Scientist: The target is the copper chaperone PCu(A)C from Sphingomonadales.

Target sequence: MRWTPLFLGLALLAGCDSATEQPTAEPIEGMDAKAGITVSDARLVLPVVDGRPGAIYLTLANTSDKETELAAIYLDGADRVELHESKMDNGVMTMETVDGIAIPAGQTVALEQGGLHAMVFGIDPADESATREITLTFADGDKTSLDAKVERVGEAAN

Starting binder: DWQEKLRFLLKKIRETVKKNFSPEDEKEVIKFIYKIEEASKGSSKKSKLKVLTILIKMFIFIFKKKGDNEEVDKLLDLMELMINFLKRLLQ

Predicted structure:
């Protein structure tokens, strides 16, 4: 069929097809621990040197009609992860720990440089992984896990 | 404006190292600052990458020399924010 090859470009491989089905990449909802929340652009920035914290940045989209709150991030092997907000006040940049990050109904919130972010303590700047799994815990106790892309500061600088 | 954020950071670096480091180590940090100030006059990707490279080298120098100094630890936190900010701008 004219457009079918596109789909079956893989045959998809499996028969079967249950055809209806299928080419979907497994829904990210394969991790359906938190309905209505989509996580994207997750990155783990390794420490500049051993003994300094790393950082996690990510984007949370709330497609539901209820506000939720990110309460914690977990990374296996880290000593702890803290949620922080950076602020510029009269030319002075400061950081403060926050207890959680609200994600209003229908909105998208980014953990990004110069704003909200996570600091990761006790991780190895020489980690050679391409990705590391992180687990987000929301204020209602729901969890979702995903892979964060590992980025190396010293490597990128050269 | 990344150049303005950088200028405030460099001022804070000067003040903190003058207060907390030996004159010899302060002199080395001032050399890094001069190189960063010169590289930051352009706004190209090449300028940002050069600033990022020097800022990381200065960070490592300060980290090695800081000892157990909380004020310098807070400075390193601010430098990490700028480093990560420049990395994002370069992507």
């Amino acid at each position: 069929m004219r457009w079918t090859p596109l789909f079956l470009g893989l045959a998809l491989l499996a028969g079967c097809d249950s055809a209806t089905e299928q080419p979907t990449a497994e829904p990210i909802e394969g991790m359906d621990a938190k309905a209505g929340i989509t996580v994207s652009d997750a990155r783990l920035v390794l420490p500049v040197v051993d003994g300094r914290p790393g950082a996690i940045y990510l984007t949370l989209a709330n497609t539901s009609d209820k506000e939720t709150e990110l309460a914690a991030i977990y990374l296996d092997g880290a000593d702890r992860v803290e949620l922080h907000e950076s602020k510029m006040d009269n030319g002075v940049m400061t950081m403060e720990t926050v207890d959680g990050i609200a994600i209003p109904a229908g909105q998208t919130v980014a953990l990004e440089q110069g704003g909200l972010h996570a600091m990761v303590f006790g991780i190895d700047p020489a980690d050679e992984s391409a990705t590391r799994e992180i687990t987000l815990t929301f204020a209602d106790g729901d969890k979702t896990s995903l892979d964060a892309k590992v980025e190396r500061v010293g490597e990128a600088a050269n | 404006d990344w150049q303005e954020k950088l200028r405030f950071l460099l001022k804070k670096i000067r003040e903190t190292v003058k207060k907390n480091f030996s004159p010899e180590d302060e002199k080395e940090v001032i050399k890094f600052i001069y190189k960063i100030e010169e590289a930051s006059k352009g706004s190209s990707k090449k300028s940002k990458l050069k600033v990022l490279t020097i800022l990381i080298k200065m960070f490592i120098f300060i980290f090695k020399k800081k000892g157990d100094n909380e004020e310098v630890d807070k400075l390193l936190d601010l430098m990490e924010l700028m480093i990560n900010f420049l990395k994002r701008l370069l992507q």

All structures and effects on binding here are a model's predictions, presumably reasonable but not measured.

The first variant combines Glu80Val and Leu81Met in binder helix 4. Glu80 forms a salt bridge with target Arg52, and Leu81 rests against target Met95 and His117. What happens?

Colleague: The pair is predicted to weaken binding greatly, so the starting design remains our template. No reliable pose emerges. A branched, nonpolar valine may be a poor neighbor for the arginine, but either swap could be responsible.

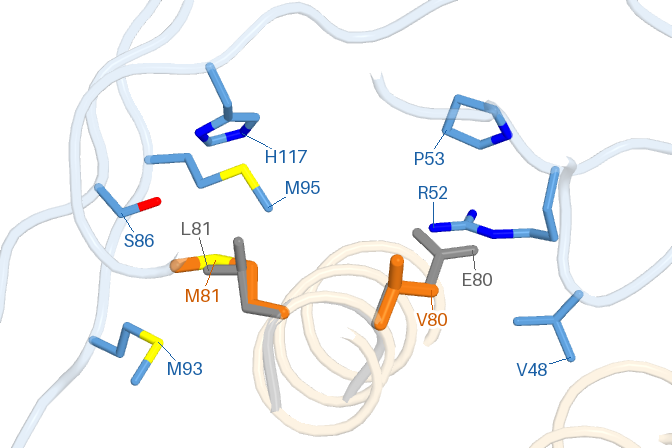
Leu81Met and Glu80Val, overlaid on the earlier pose near target Arg52, Met95 and His117, with old side chains gray, new ones orange and target residues blue. In every panel, a dashed line is a polar contact in that particular model; the description keeps to bonds found in a majority of the models.

Scientist: What about Phe63Ile with Leu81Tyr? Phe63, in helix 3, lies against target Val49 and Arg52, and Leu81 against target Met95 and His117.

Colleague: That is computed to be unfavorable, and the template stays. The binder's placement is too uncertain to show whether the lost ring or the bulkier tyrosine matters.

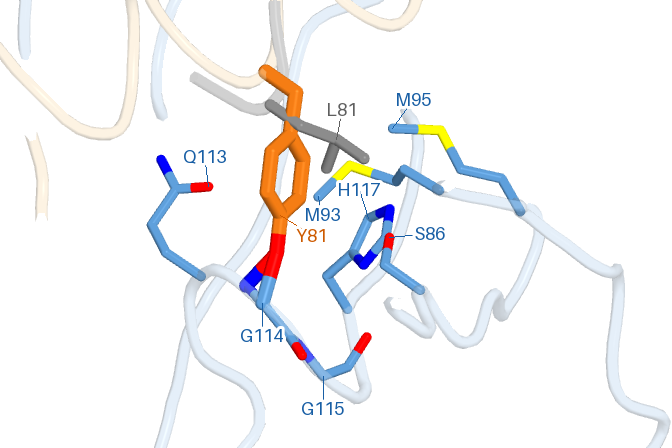
Leu81Tyr near target Met93, Met95 and His117.

Scientist: And Leu52Lys in helix 3? The binder's leucine only grazes target Ala157.

Colleague: It is predicted to strengthen binding, and this variant becomes the template. Lys52 hydrogen-bonds to the backbone of target Val153, which binder Ile83 now touches too. Binder Lys87 trades its bond to the target's Arg152 backbone for a salt bridge with target Glu151. A long hydrogen-bond donor probably makes better use of this loop than leucine does.

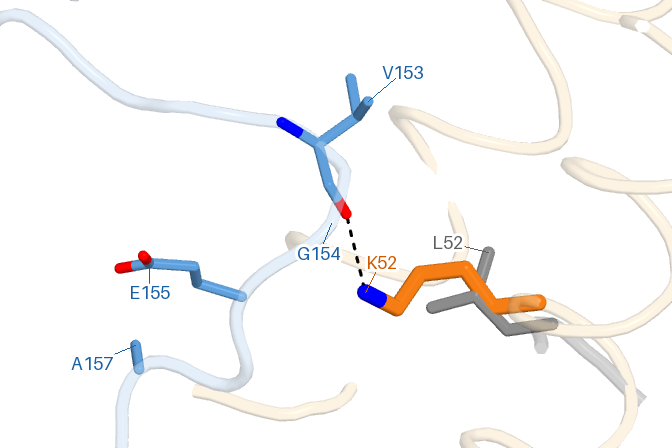
Leu52Lys beside target Val153, Gly154 and Ala157.

Scientist: Take Leu76Ala with Arg88Ala, both in helix 4. Leu76 leans on target Arg52. Arg88 forms a salt bridge with target Asp41 but lies against the similarly charged target Arg43.

Colleague: Weaker binding is predicted, so neither is kept. Ala76 hardly reaches target Arg52, and Ala88 touches target Gln113. The lost packing and salt bridge may outweigh any relief from repulsion, though the swaps cannot be judged separately.

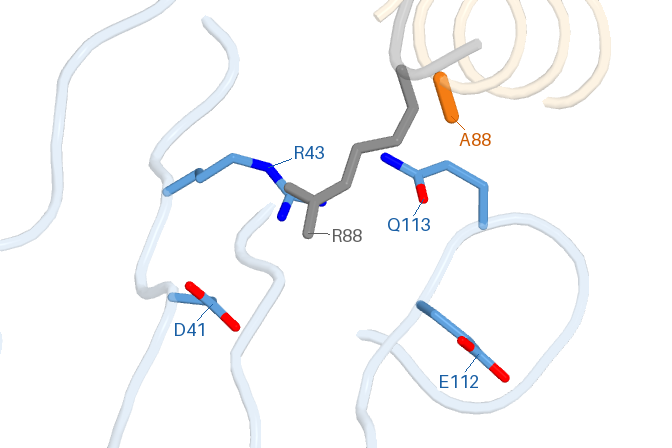
Arg88Ala near target Asp41, Arg43 and Gln113.

Scientist: How does Lys52His fare, given the lysine's bond to the backbone of target Val153?

Colleague: Predicted binding is about the same, and lysine stays. His52 just brushes target Gly154, while binder Lys87 regains its bond to the target's Arg152 backbone. One backbone bond may compensate for the other.

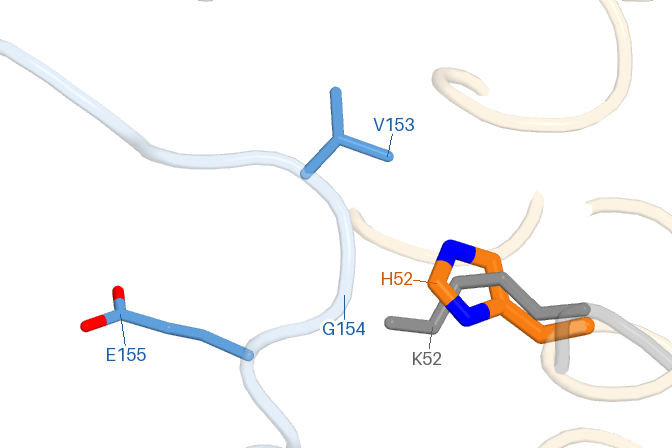
Lys52His beside target Val153, Gly154 and Glu155.

Scientist: In helix 4, Leu78 touches target Met93. What does Leu78Phe do?

Colleague: It is computed to be highly favorable and enters the template. The ring contacts target Met88, Met93, Thr94 and Met95, and binder Lys12 now meets that Met93 as well. Flexible methionine side chains fit well around aromatic rings, so phenylalanine likely fills a patch that leucine only partly covers.

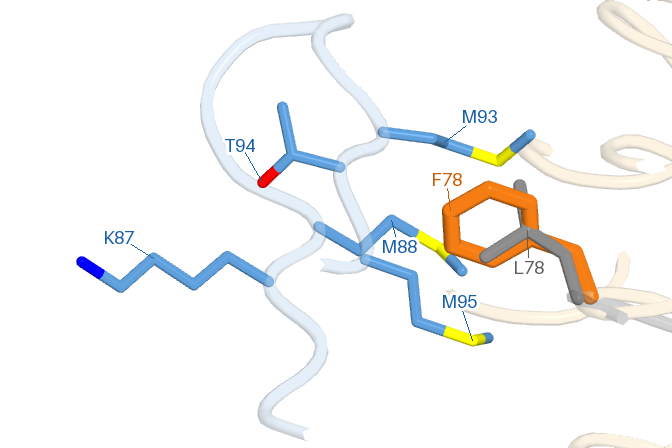
Leu78Phe among target Met88, Met93, Thr94 and Met95.

Scientist: Further along that helix are Phe85Met and Lys87His, made together. In the template, Phe85 has no lasting target contact. Lys87 touches target Glu151, Arg152 and Val153, forming a salt bridge with the glutamate.

Colleague: Together they are predicted to strengthen binding greatly, and both are carried forward. Met85 sits against target Gln113, while His87 hydrogen-bonds to target Glu151 and touches Val153 nearby. Binder Lys5 gains contact with target Met88, though binder Leu81 and Gln91 lose target His117 and Glu151, respectively. A flexible methionine and a compact polar ring may fit this surface better, but neither can take the credit alone.

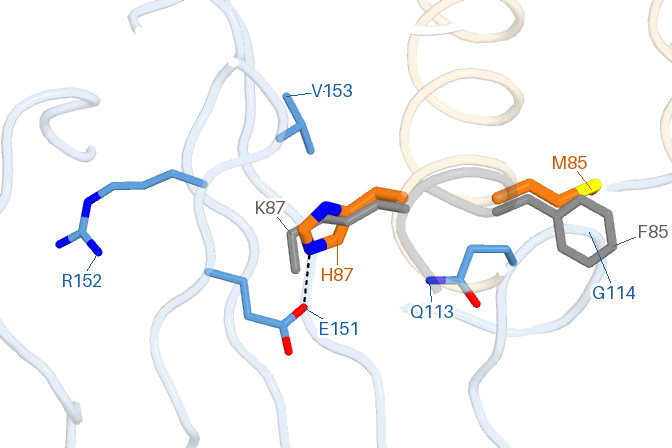
Lys87His and Phe85Met near target Gln113, Glu151 and Val153.

Scientist: What of Lys5Arg in helix 1? Lys5 lies along target Met88, hydrogen-bonds to its backbone and forms a salt bridge with target Asp89.

Colleague: The swap is computed to be roughly neutral and is not adopted. Arg5 keeps the packing without the polar bonds. Target Met88 gains binder Phe8 as a neighbor but loses binder Phe78 and Leu81. The lysine's polar bonds seem dispensable.

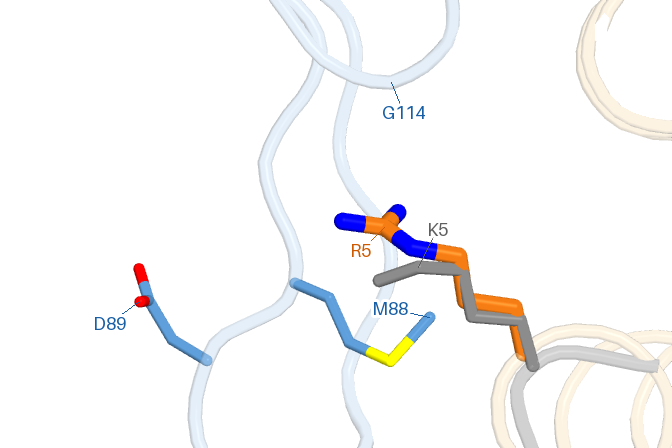
Lys5Arg beside target Met88 and Asp89.

Scientist: Suppose Leu9Gln comes with Glu80Ile. Leu9, in helix 1, skims target Met88 and Met93, and Glu80 has its salt bridge to target Arg52.

Colleague: That is predicted to weaken binding sharply, so the template stands. Gln9 makes no consistent contact, and Ile80 touches target Pro53. Binder Asp73 picks up target Arg52, but binder Lys5 loses its polar bonds and binder Lys12 leaves target Met93. A branched, nonpolar residue at 80 is again a suspect, although glutamine could also unsettle helix 1.

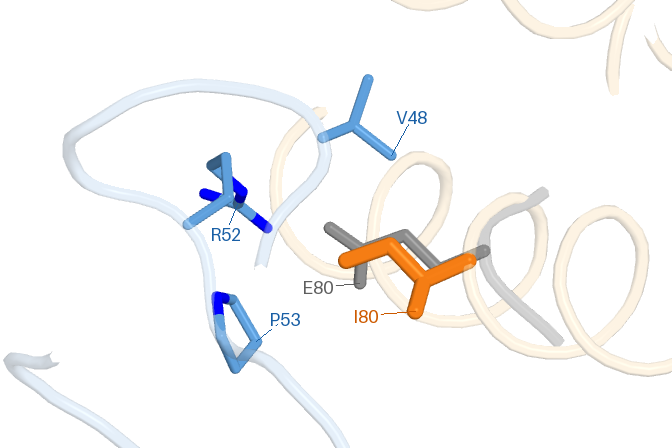
Glu80Ile near target Val48, Arg52 and Pro53.

Scientist: And Glu80Gln alone, removing the charge that pairs with target Arg52?

Colleague: Little change in binding is predicted, and glutamate stays. Gln80 hydrogen-bonds to the backbone of target Val48, while binder Asp73 takes up a salt bridge with the arginine. The charge at 80 thus appears replaceable, at least when the side chain remains polar and another acid can step in.

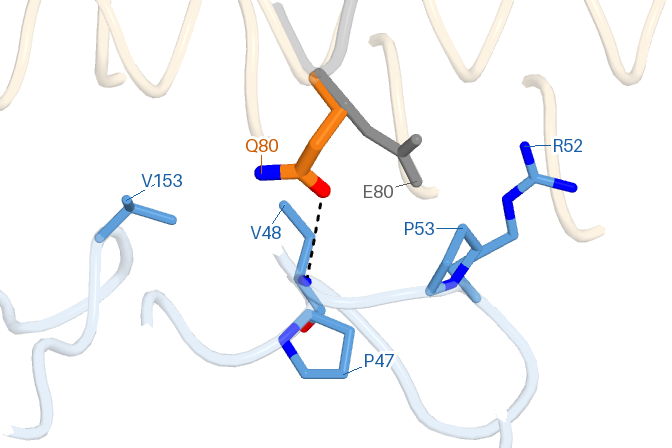
Glu80Gln near target Val48, Arg52 and Pro53.

Scientist: Binder Lys57, in helix 3, has no persistent contact with the target. What follows from Lys57His?

Colleague: Computed binding hardly moves, and the template is unchanged. Histidine finds no steady partner either, probably because the position lies outside the interface.

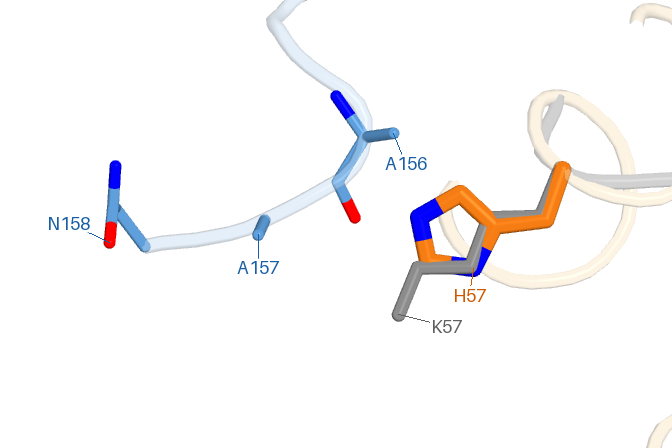
Lys57His with target Ala156, Ala157 and Asn158.

Scientist: What if Lys5Arg is paired with Ile60Val? Lys5 engages target Met88 and Asp89, and Ile60, in helix 3, rests on target Val49.

Colleague: The combination is computed to be about neutral, and neither swap is kept. Arg5 again retains only its packing against target Met88, and Val60 scarcely reaches target Val49. The lost contacts may contribute little.

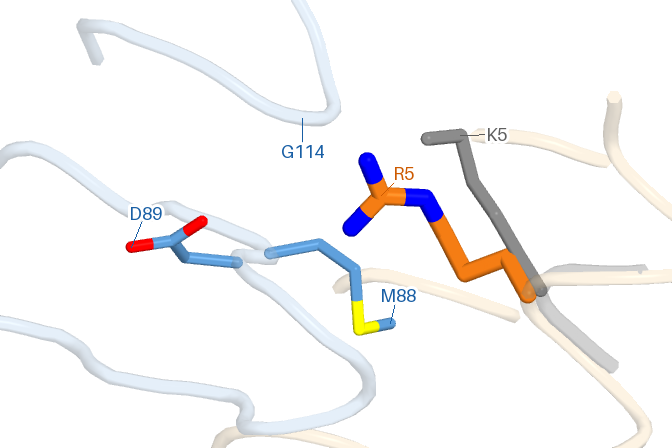
Lys5Arg near target Met88, Asp89 and Gly114.

Scientist: How about Asp73Ser in helix 4? In the template, the aspartate only brushes target Arg52.

Colleague: Binding is predicted to stay level, so aspartate remains. Ser73 hydrogen-bonds to the arginine, which perhaps adds little because binder Asp77 and Glu80 already pair with it.

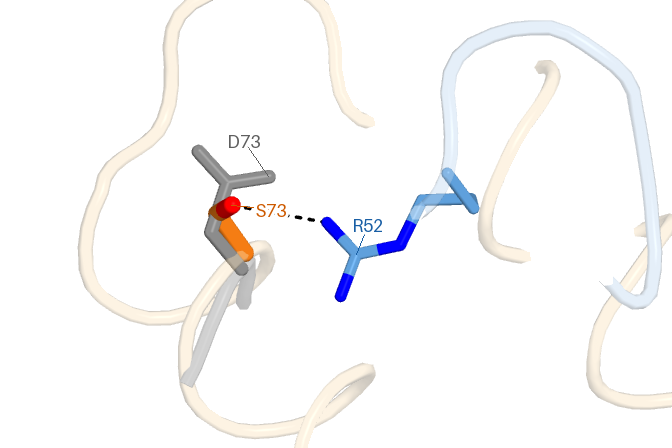
Asp73Ser beside target Arg52.

Scientist: And Ile60Val by itself, shortening the side chain that meets target Val49?

Colleague: No appreciable change is predicted, and isoleucine stays. Val60 lightly touches target Val48 and Val49, while binder Leu81 regains target His117. Close packing at 60 seems to be optional.

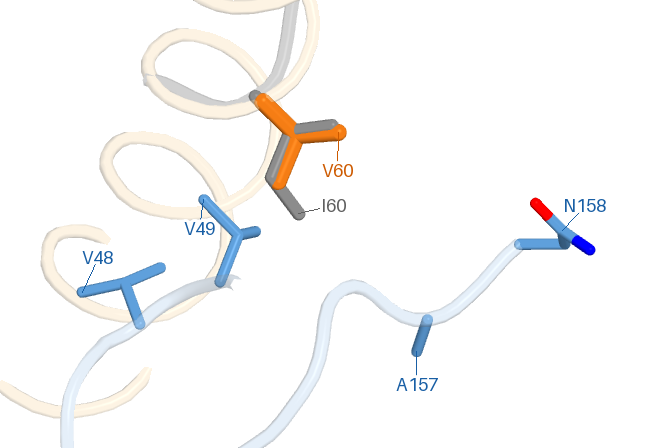
Ile60Val near target Val48 and Val49.

Scientist: Its neighbor Phe59 lies against target Val48 and Arg52. What does Phe59Val do?

Colleague: It is computed to be essentially neutral, leaving the template as it is. Val59 still meets target Val48, and binder Asp73 forms a salt bridge with target Arg52. That may offset losing the ring, along with the packing of binder Ile60 and His87 against target Val49 and Glu151.

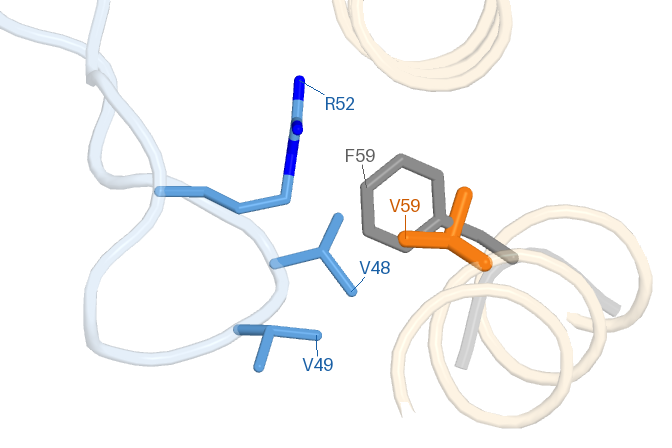
Phe59Val beside target Val48, Val49 and Arg52.

Scientist: Which design comes out best overall?

Colleague: The template carrying Leu52Lys, Leu78Phe, Phe85Met and Lys87His. These swaps are predicted to strengthen binding greatly over the start, and the interface is modelled with confidence.

Its sequence is: DWQEKLRFLLKKIRETVKKNFSPEDEKEVIKFIYKIEEASKGSSKKSKLKVKTILIKMFIFIFKKKGDNEEVDKLLDFMELMINMLHRLLQ

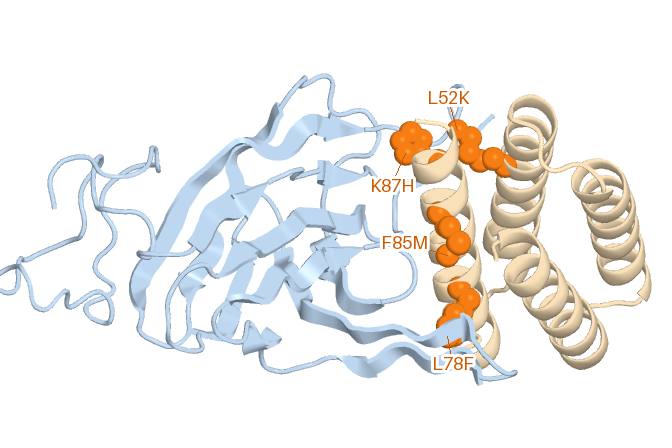
The whole final complex, with the target pale blue, the binder pale orange and the side chains that differ from the start as orange spheres.

Scientist: So what does this target want from a binder?

Colleague: The predictions favor an interface carried mainly by helix 4. The clearest preference is an aromatic ring at binder position 78, against target Met88, Met93 and Met95. Binder Met85 and His87 are favored as a pair, facing target Gln113 and Glu151. In helix 3, lysine at 52 suits the target's Val153 loop better than leucine, and histidine does about as well as lysine.

The best design also surrounds target Arg52 with binder Phe63, Leu76, Asp77 and Glu80, combining nonpolar packing with opposite charge. Binder Asn84 hydrogen-bonds to target Tyr57, though positions 77 and 84 are never varied. Binder positions 5, 57, 59, 60 and 73 tolerate the swaps tried.

The predictions favor keeping binder position 80 polar, as glutamate or glutamine, and avoiding valine or isoleucine there. They also argue against replacing Phe63 and Leu81, or trimming Leu76 and Arg88 to alanine, although all these cautions rest on paired swaps.